Side-chain replacements in a minibinder against a P-II family nitrogen regulator

Target, a P-II family nitrogen regulator from Eubacteriales: MKKIEAFIRPEKLEDIKEIMEELKLNGLSIMQVMGCGNQKGWTEFVRGAEVDYNFLTKIKIELFVTDHQSEAVISAIIKKAYTGEYGDGKIFISDIQDAVRIRTGERGEDAIR

Starting minibinder, 86 residues: GPRRRLTADEMIAFGREAVRIIERRYGVRIVQDVFYDYEDEDEAPEDRNPDDGIEVYLGISLAVPEALRDRAFDLFMELYDEARRR

Here is the predicted structure of the unmutated complex.
Amino acid sequence: MKKIEAFIRPEKLEDIKEIMEELKLNGLSIMQVMGCGNQKGWTEFVRGAEVDYNFLTKIKIELFVTDHQSEAVISAIIKKAYTGEYGDGKIFISDIQDAVRIRTGERGEDAIR
Amino acid sequence: GPRRRLTADEMIAFGREAVRIIERRYGVRIVQDVFYDYEDEDEAPEDRNPDDGIEVYLGISLAVPEALRDRAFDLFMELYDEARRR
């Protein structure tokens, strides 16, 4: 099992929701995030205010998939989120040893369905 | 005053304090994370300043109303600017 954490442009959220429906994914967490840092950046105007690149918001998506599903999900996220410009985001993939549904005691893939 | 660069330790401390202030002000739950990412591909790894790659970010659930998320993020930006001017 894999945990997938994707940081994507906010305007790509609706395209990602389409992936969720098409792939019938469960256990999704979505957050709006904002970051800051010291790196060289570029400036944009957001709501009429000048903003450094490092202040730009992203959408963080977290989901749990089977090992079999993972490459299809990753590929679909890349396809929908891609622009080719800096700031497209990143996907982090980590191993999950097990999952347990508290109500039933189901484990592994049966717990994340 | 002019904006200065924060060290990596100052960035982390800023993030913790910003979370406390924003959660107290608006009663929202903030998820903080810190990660390291260099985006300047022209700079050789040995020339990188370790403090430059640190990024602090705050996350707010989409279940929180957008107007409240916007106020929280505006305050985050204000606190960062203030921290850089000390």
């Amino acid at each position: 099992m894999k945990k997938i954490e994707a940081f994507i442009r906010p305007e790509k959220l609706e395209d990602i929701k389409e992936i969720m429906e098409e792939l019938k994914l469960n256990g999704l967490s979505i957050m709006q995030v904002m970051g800051c840092g010291n790196q060289k950046g570029w400036t944009e105007f957001v709501r009429g205010a000048e903003v450094d690149y490092n202040f730009l918001t992203k959408i963080k998506i977290e989901l749990f998939v089977t090992d079999h599903q993972s490459e299809a999900v990753i590929s679909a996220i890349i396809k929908k989120a891609y622009t080719g410009e800096y700031g497209d985001g990143k996907i982090f993939i980590s191993d999950i040893q097990d999952a347990v549904r508290i109500r039933t005691g189901e484990r592994g893939e049966d717990a994340i369905r | 005053g002019p904006r200065r660069r924060l060290t990596a330790d100052e960035m982390i401390a800023f993030g913790r304090e910003a979370v406390r202030i924003i959660e107290r002000r608006y009663g929202v739950r903030i998820v903080q994370d810190v990660f390291y990412d260099y985006e300047d591909e022209d700079e050789a790894p040995e020339d990188r300043n370790p403090d430059d790659g640190i990024e602090v970010y705050l996350g707010i659930s989409l279940a929180v109303p957008e107007a409240l998320r916007d106020r929280a993020f505006d305050l985050f930006m204000e606190l960062y600017d203030e921290a850089r001017r000390r």

The site centred on the target strand from Ser29 to Gly37. The binder's second strand paired with it, its second helix covered target Met34, Cys36 and Phe55, and its loops reached target Asn38 and Gln39. All structures and outcomes here were computed, and none was checked by experiment. Each round made replacements in the incumbent, the best design so far.

1. With D52G/R69I, predicted binding got worse. Binder loop residue Asp52 had only grazed target Asn38 and Gln39, whereas Arg69, in the second helix, had hydrogen-bonded to target Gln32. Isoleucine cannot make that bond, a plausible cost, although the variant could not be placed reliably.

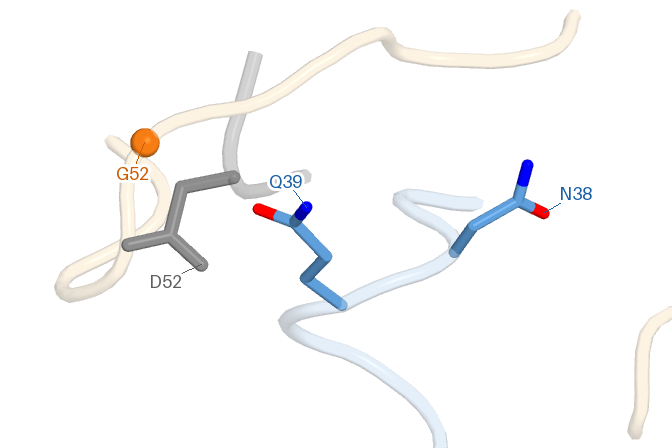
D52G beside target Asn38 and Gln39, with the old side chain gray, the new one orange and target residues blue. Each close-up shows one of several predicted models, with close polar atoms joined by dashes; a bond that most other predictions lack is treated as absent in the text.

2. S61L/R69E was predicted to destabilize the complex. Ser61, on the binder's second strand, had brushed target Met31. No dependable pose emerged, but a second setback on replacing binder Arg69 suggested that its bond to target Gln32 was useful.

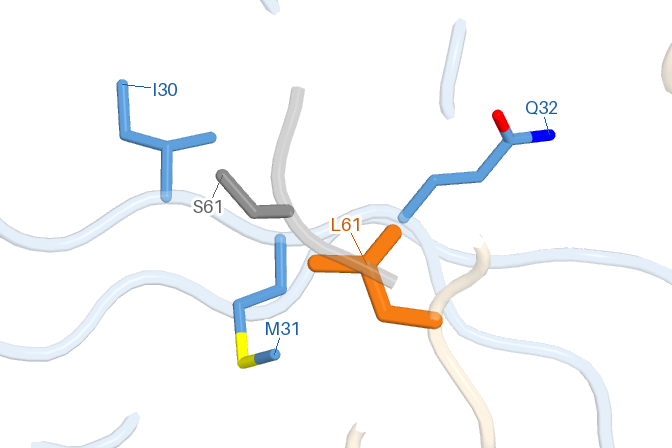
S61L, overlaid on the earlier pose, near target Ile30, Met31 and Gln32.

3. Predicted binding by D40G/E55N surpassed the incumbent's, and both replacements were carried forward. Binder loop position 40 still skimmed target Gln39, while the shorter Asn55, on the second strand, gave up a hydrogen bond to it. Elsewhere, binder Phe35 gained packing against target Glu5 and Phe7, and binder Tyr38 a backbone bond to target Lys90. These gains perhaps outweighed the losses, which included bonds from binder Asp51 and Arg84.

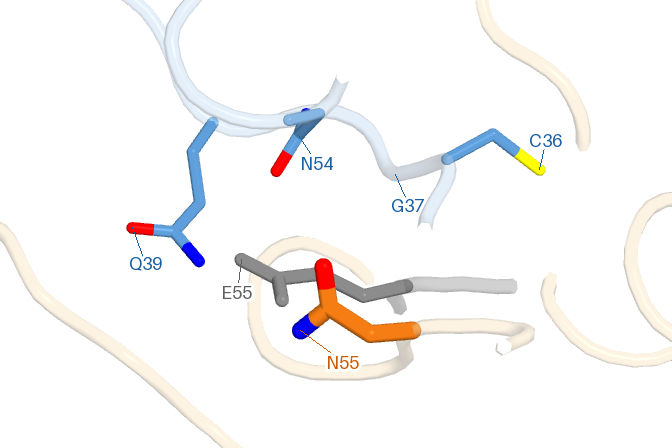
E55N beside target Cys36, Gly37, Gln39 and Asn54.

4. Adding Y38F/N55D/L62R/Y80V was expected to make binding far weaker. Binder loop residue Leu62 had rested against target Ile30, Gln32 and Ile59, and helical Tyr80 against target Cys36 and Phe55. A charge at the first spot and a smaller side chain at the second may have spoiled hydrophobic packing, but no trustworthy structure showed this.

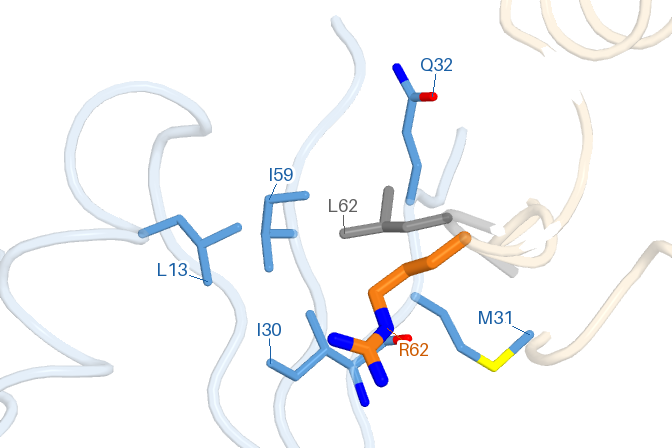
L62R, overlaid on the earlier pose, near target Ile30, Gln32 and Ile59.

5. With M11L/N55E/V56I/Y80H, modelled binding got much worse. Met11, in the binder's first helix, had touched target Cys36 and Gly37, while binder Val56 and Tyr80 also met that cysteine. Several neighbours of one target residue thus changed together, and the uncertain pose left the cause open.

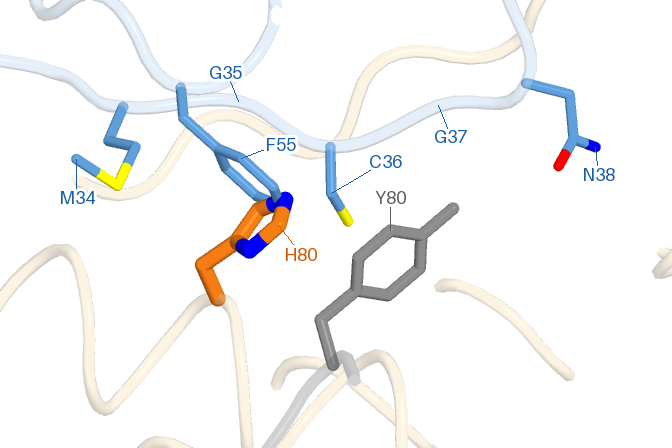
Y80H, overlaid on the earlier pose, near target Cys36, Gly37 and Phe55.

6. N55E/Y57D greatly destabilized the computed complex. Tyr57, on the binder's second strand, had lain against target Phe7, Val33 and Gly35. The variant lost that ring and put two acids side by side on the strand, but without a credible pose neither replacement could be blamed alone.

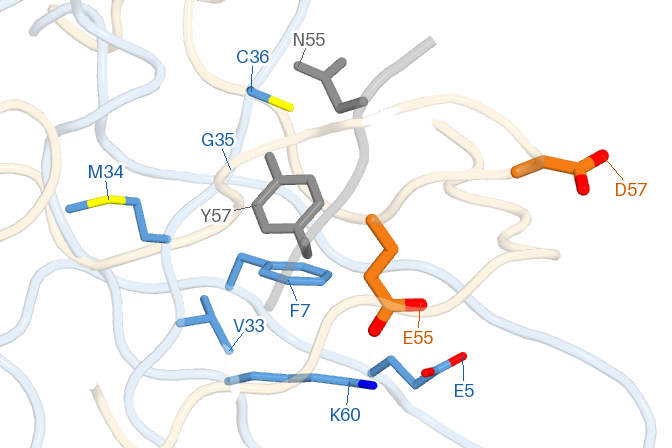
N55E/Y57D, overlaid on the earlier pose, near target Phe7, Val33 and Gly35.

7. Predicted binding by V31T/Y57D/S61D/Y80H surpassed the incumbent's, and all four replacements were kept. Binder Asp57 still met target Val33 and Gly35 and added a salt bridge to target Lys58, plausibly compensating for the lost ring. Binder Thr31, on the first strand, stayed against target Met31, which binder Asp61 only brushed. Binder His80 retained packing with target Cys36 and Phe55 but lacked tyrosine's bond to the target's Gly37 backbone. Y57D and Y80H had both appeared in losing variants, so a poor combination need not condemn its members.

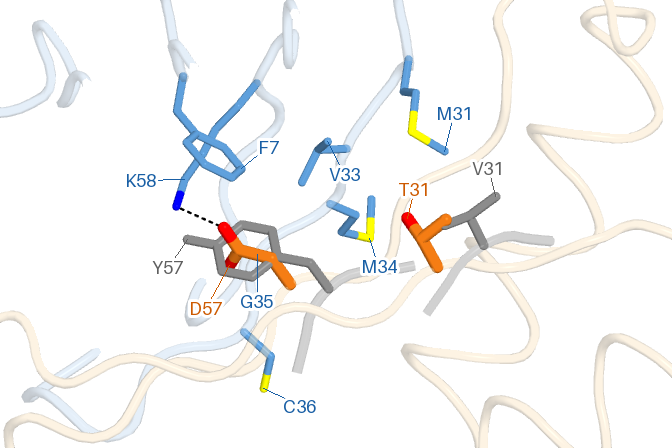
V31T/Y57D beside target Met31, Val33, Gly35 and Lys58.

8. Adding N55E/D81E was expected to make binding far weaker. Binder Asn55 had lightly touched target Cys36 and Gly37, and Asp81, in the second helix, had no lasting target contact. These sparse contacts did not explain the drop, and the variant had no reliable pose.

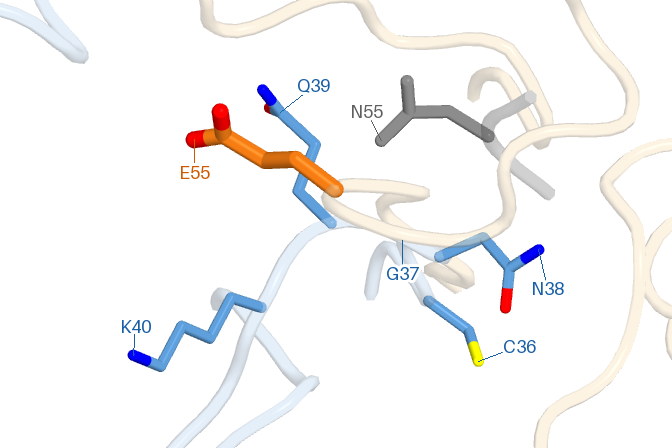
N55E, overlaid on the earlier pose, near target Cys36, Gly37 and Asn38.

9. With D33T/F35I/I60Q, predicted binding got much worse. On the binder's first strand, Asp33 had met target Phe7 and formed a salt bridge with target Lys60, while Phe35 grazed target Lys58. Binder Ile60 had paired with the backbone of target Gln32. Losing the charge or a strand-favoring isoleucine could have hurt, though the new arrangement was unresolved.

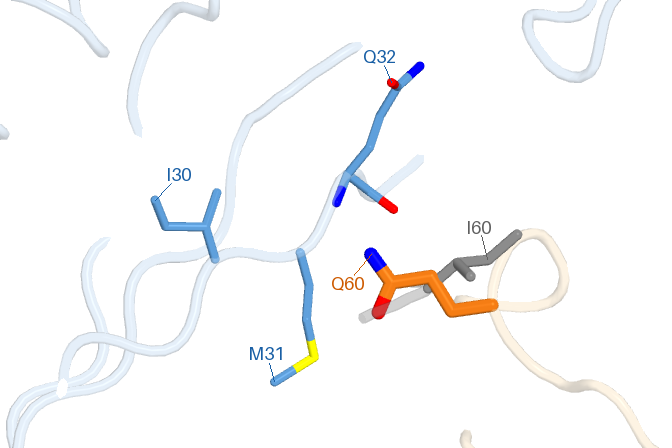
I60Q beside target Ile30, Met31 and Gln32.

10. L62K/F76L was predicted to destabilize the complex severely. Binder Phe76, in the second helix, had covered target Met34, Cys36 and Phe55, a patch that leucine may fill less well. No convincing pose resulted, and as in round 4, a positive charge had displaced binder Leu62 beside hydrophobic target Ile30.

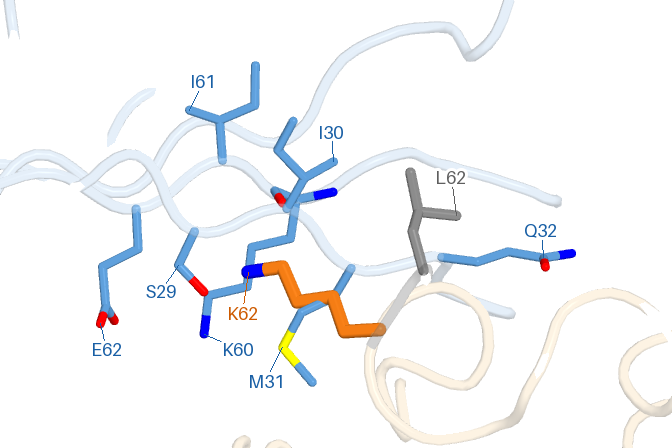
L62K, overlaid on the earlier pose, near target Ile30, Gln32 and Lys60.

11. Computed binding by D52S/I60V trailed the incumbent's by a wide margin. Binder Val60 preserved the backbone bond to target Gln32, and binder Ser52 remained peripheral. However, binder Arg5 and Asp51 lost contacts with target Asn38, and binder Glu39 lost its bond to target Gly87. Modest replacements may thus have unsettled the loops.

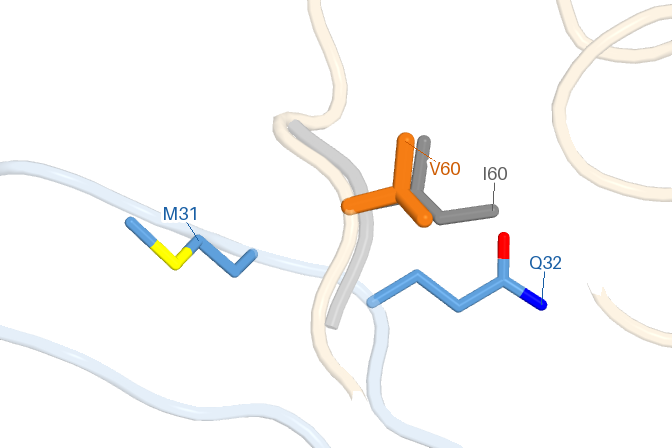
I60V beside target Met31 and Gln32.

12. Adding L6T/M11L was expected to make binding weaker. Binder loop residue Thr6 kept the backbone bond to target Asn38, and binder Leu11 still touched target Cys36 and Gly37. The cost may have arisen nearby, where binder Arg3 lost its salt bridge to target Asp52 and binder Arg5 its hydrogen bond to target Asn38, despite new packing elsewhere.

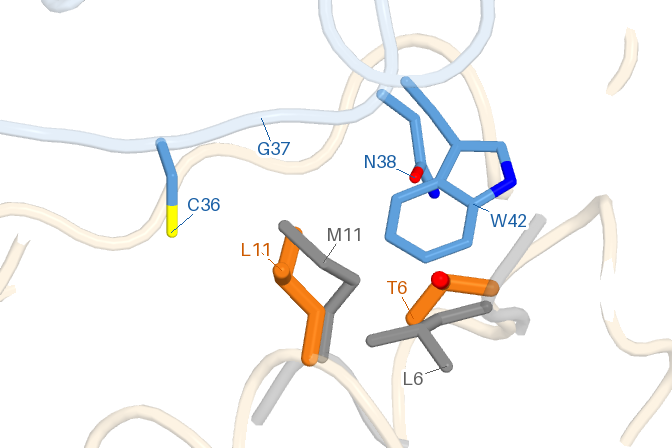
L6T/M11L beside target Cys36, Gly37, Asn38 and Trp42.

13. With D37N/G59L/F73V/R84K, modelled binding got far worse. Binder Asp37 and Arg84 had formed salt bridges with target Lys90 and Asp52, respectively, and helical Phe73 had spanned target Gln32 to Met34. Neutralizing the acid, shrinking the ring or crowding the paired strands at binder Gly59 could each have mattered, but no firm pose distinguished them.

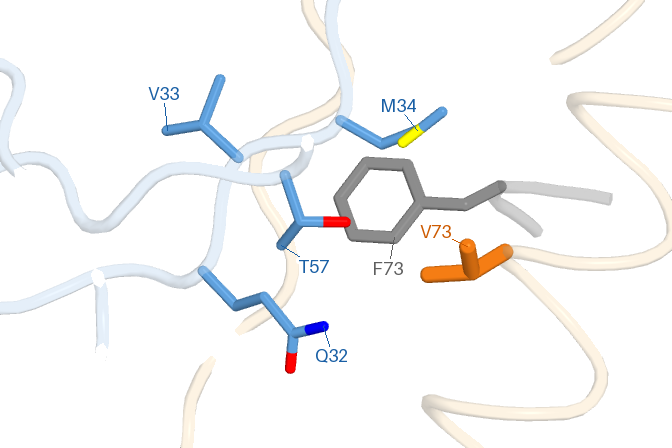
F73V beside target Gln32, Val33, Met34 and Thr57.

14. V56I/D57L/L62F strongly destabilized the predicted complex. Leucine at binder position 57 could not maintain the salt bridge to target Lys58, and the other replacements added bulk where the binder's backbone paired with target Cys36 and Ile30. Either explanation remained tentative because the variant's placement was uncertain.

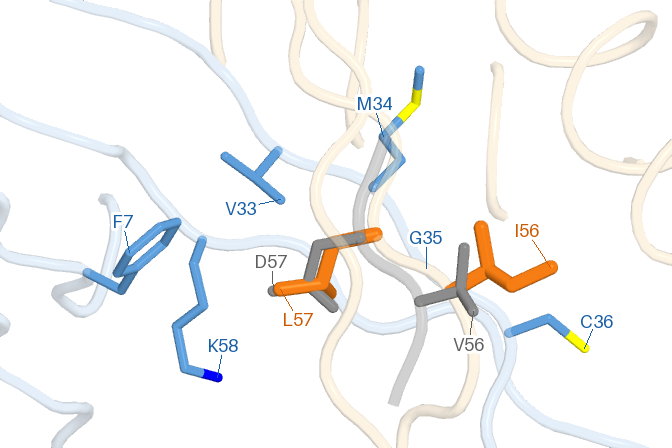
V56I/D57L beside target Val33, Gly35, Cys36 and Lys58.

15. Predicted binding by Q32M/E43P/N55E surpassed the incumbent's, and all three replacements were adopted. Binder Glu55, the starting residue restored, now lay against target Gly35 and Gly37 and formed a salt bridge with target Lys58. Binder Phe35 also gained packing with target Phe7 and Phe92. Neither Met32 in the binder's first strand nor Pro43 in its loop held a steady target contact. Yet N55E had featured in three losing rounds, so its value probably depended on the accompanying residues.

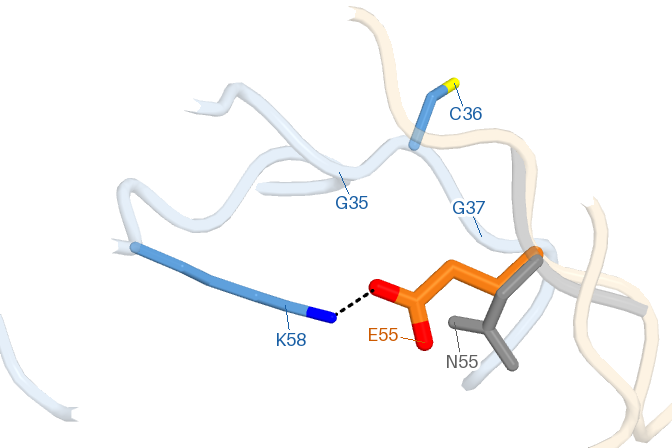
N55E beside target Gly35, Cys36, Gly37 and Lys58.

16. Adding G40E/I60F/M77R was expected to make binding much weaker. Binder Glu40 reached target Tyr86, and binder Phe60 kept its backbone pairing, but binder Asp33 left target Phe7. In the second helix, Arg77 met target Met34 and Phe55 as methionine had. A charge on that hydrophobic patch may have been costly even though contact persisted.

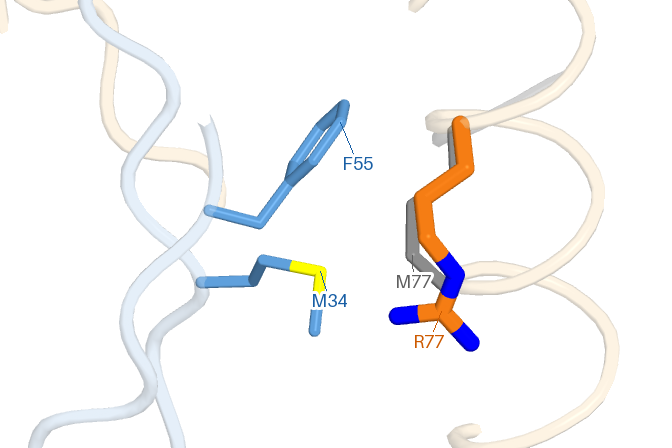
M77R beside target Met34 and Phe55.

17. With I54M/L58F, computed binding got far worse. On the binder's second strand, Met54 exchanged packing against target Asn38 for a backbone bond, and Phe58 stayed paired with target Met34. Binder Met11, Asp51 and Asp57 lost contacts with target Gly37, Asn38 and Gly35, respectively, suggesting that the new shapes disturbed the surrounding fit.

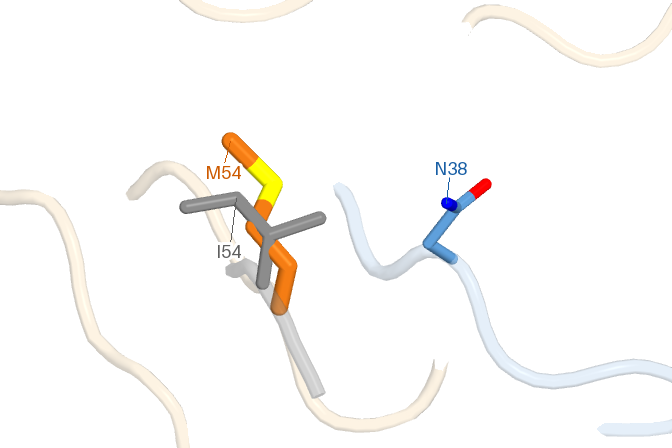
I54M beside target Asn38.

18. R5I/F14L/F73E/M77R was predicted to destabilize the complex greatly. Binder Ile5 still touched target Asn38, while Leu14, in the first helix, lost a faint contact with target Cys36. Binder Glu73 hydrogen-bonded to target Gln32 but gave up the ring's packing there and on target Val33. Together with binder Arg77, it put charge against target Met34, probably a poor exchange for nonpolar cover.

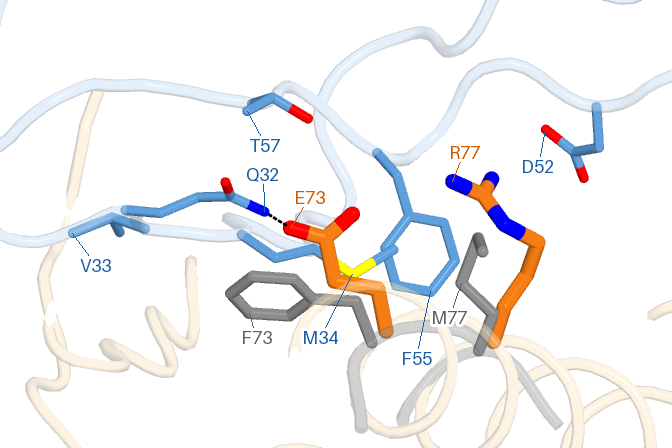
F73E/M77R beside target Gln32, Val33, Met34 and Phe55.

The best design was the round 15 variant, whose predicted binding was far better than the starting design's and whose interface was modelled with confidence. It carried V31T/Q32M/D40G/E43P/Y57D/S61D/Y80H, with position 55 back at glutamate.

Final sequence: GPRRRLTADEMIAFGREAVRIIERRYGVRITMDVFYDYEGEDPAPEDRNPDDGIEVDLGIDLAVPEALRDRAFDLFMELHDEARRR

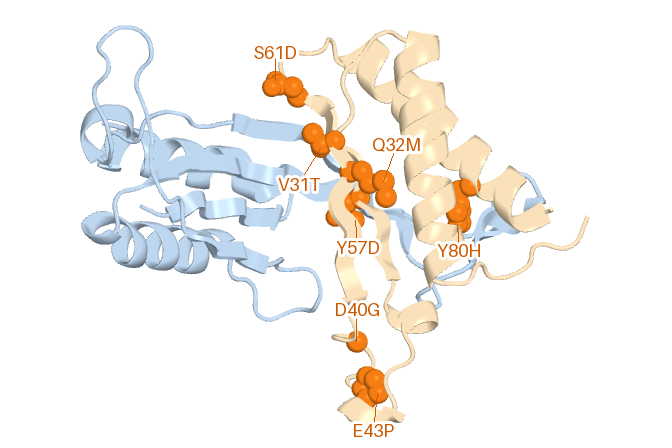
The whole final complex, with the target pale blue, the binder pale orange and side chains that differ from the start as orange spheres.

Against this target, the predictions favored a paired strand, with the backbones of binder Val56, Leu58, Ile60 and Leu62 bonded to target Cys36, Met34, Gln32 and Ile30. Beside it, they favored aromatic or nonpolar cover from binder Phe73, Phe76, Met77 and His80 over target Met34, Cys36 and Phe55, and from binder Phe35 over target Phe7 and Phe92.

They also favored acids facing the target's lysines: binder Glu55 and Asp57 at Lys58, binder Asp33 at Lys60, and binder Asp37 at Lys90. Binder Arg3 and Arg84 complemented target Asp52, binder Arg69 bonded to target Gln32, and the binder's loops held target Asn38.

The predictions disfavored combinations that put charge at binder positions 62, 73 or 77, shrank the rings at 73 or 76, removed Arg69, or changed the strand residues at 56, 58 or 60. Because every round combined replacements, these preferences remained inferences about individual positions.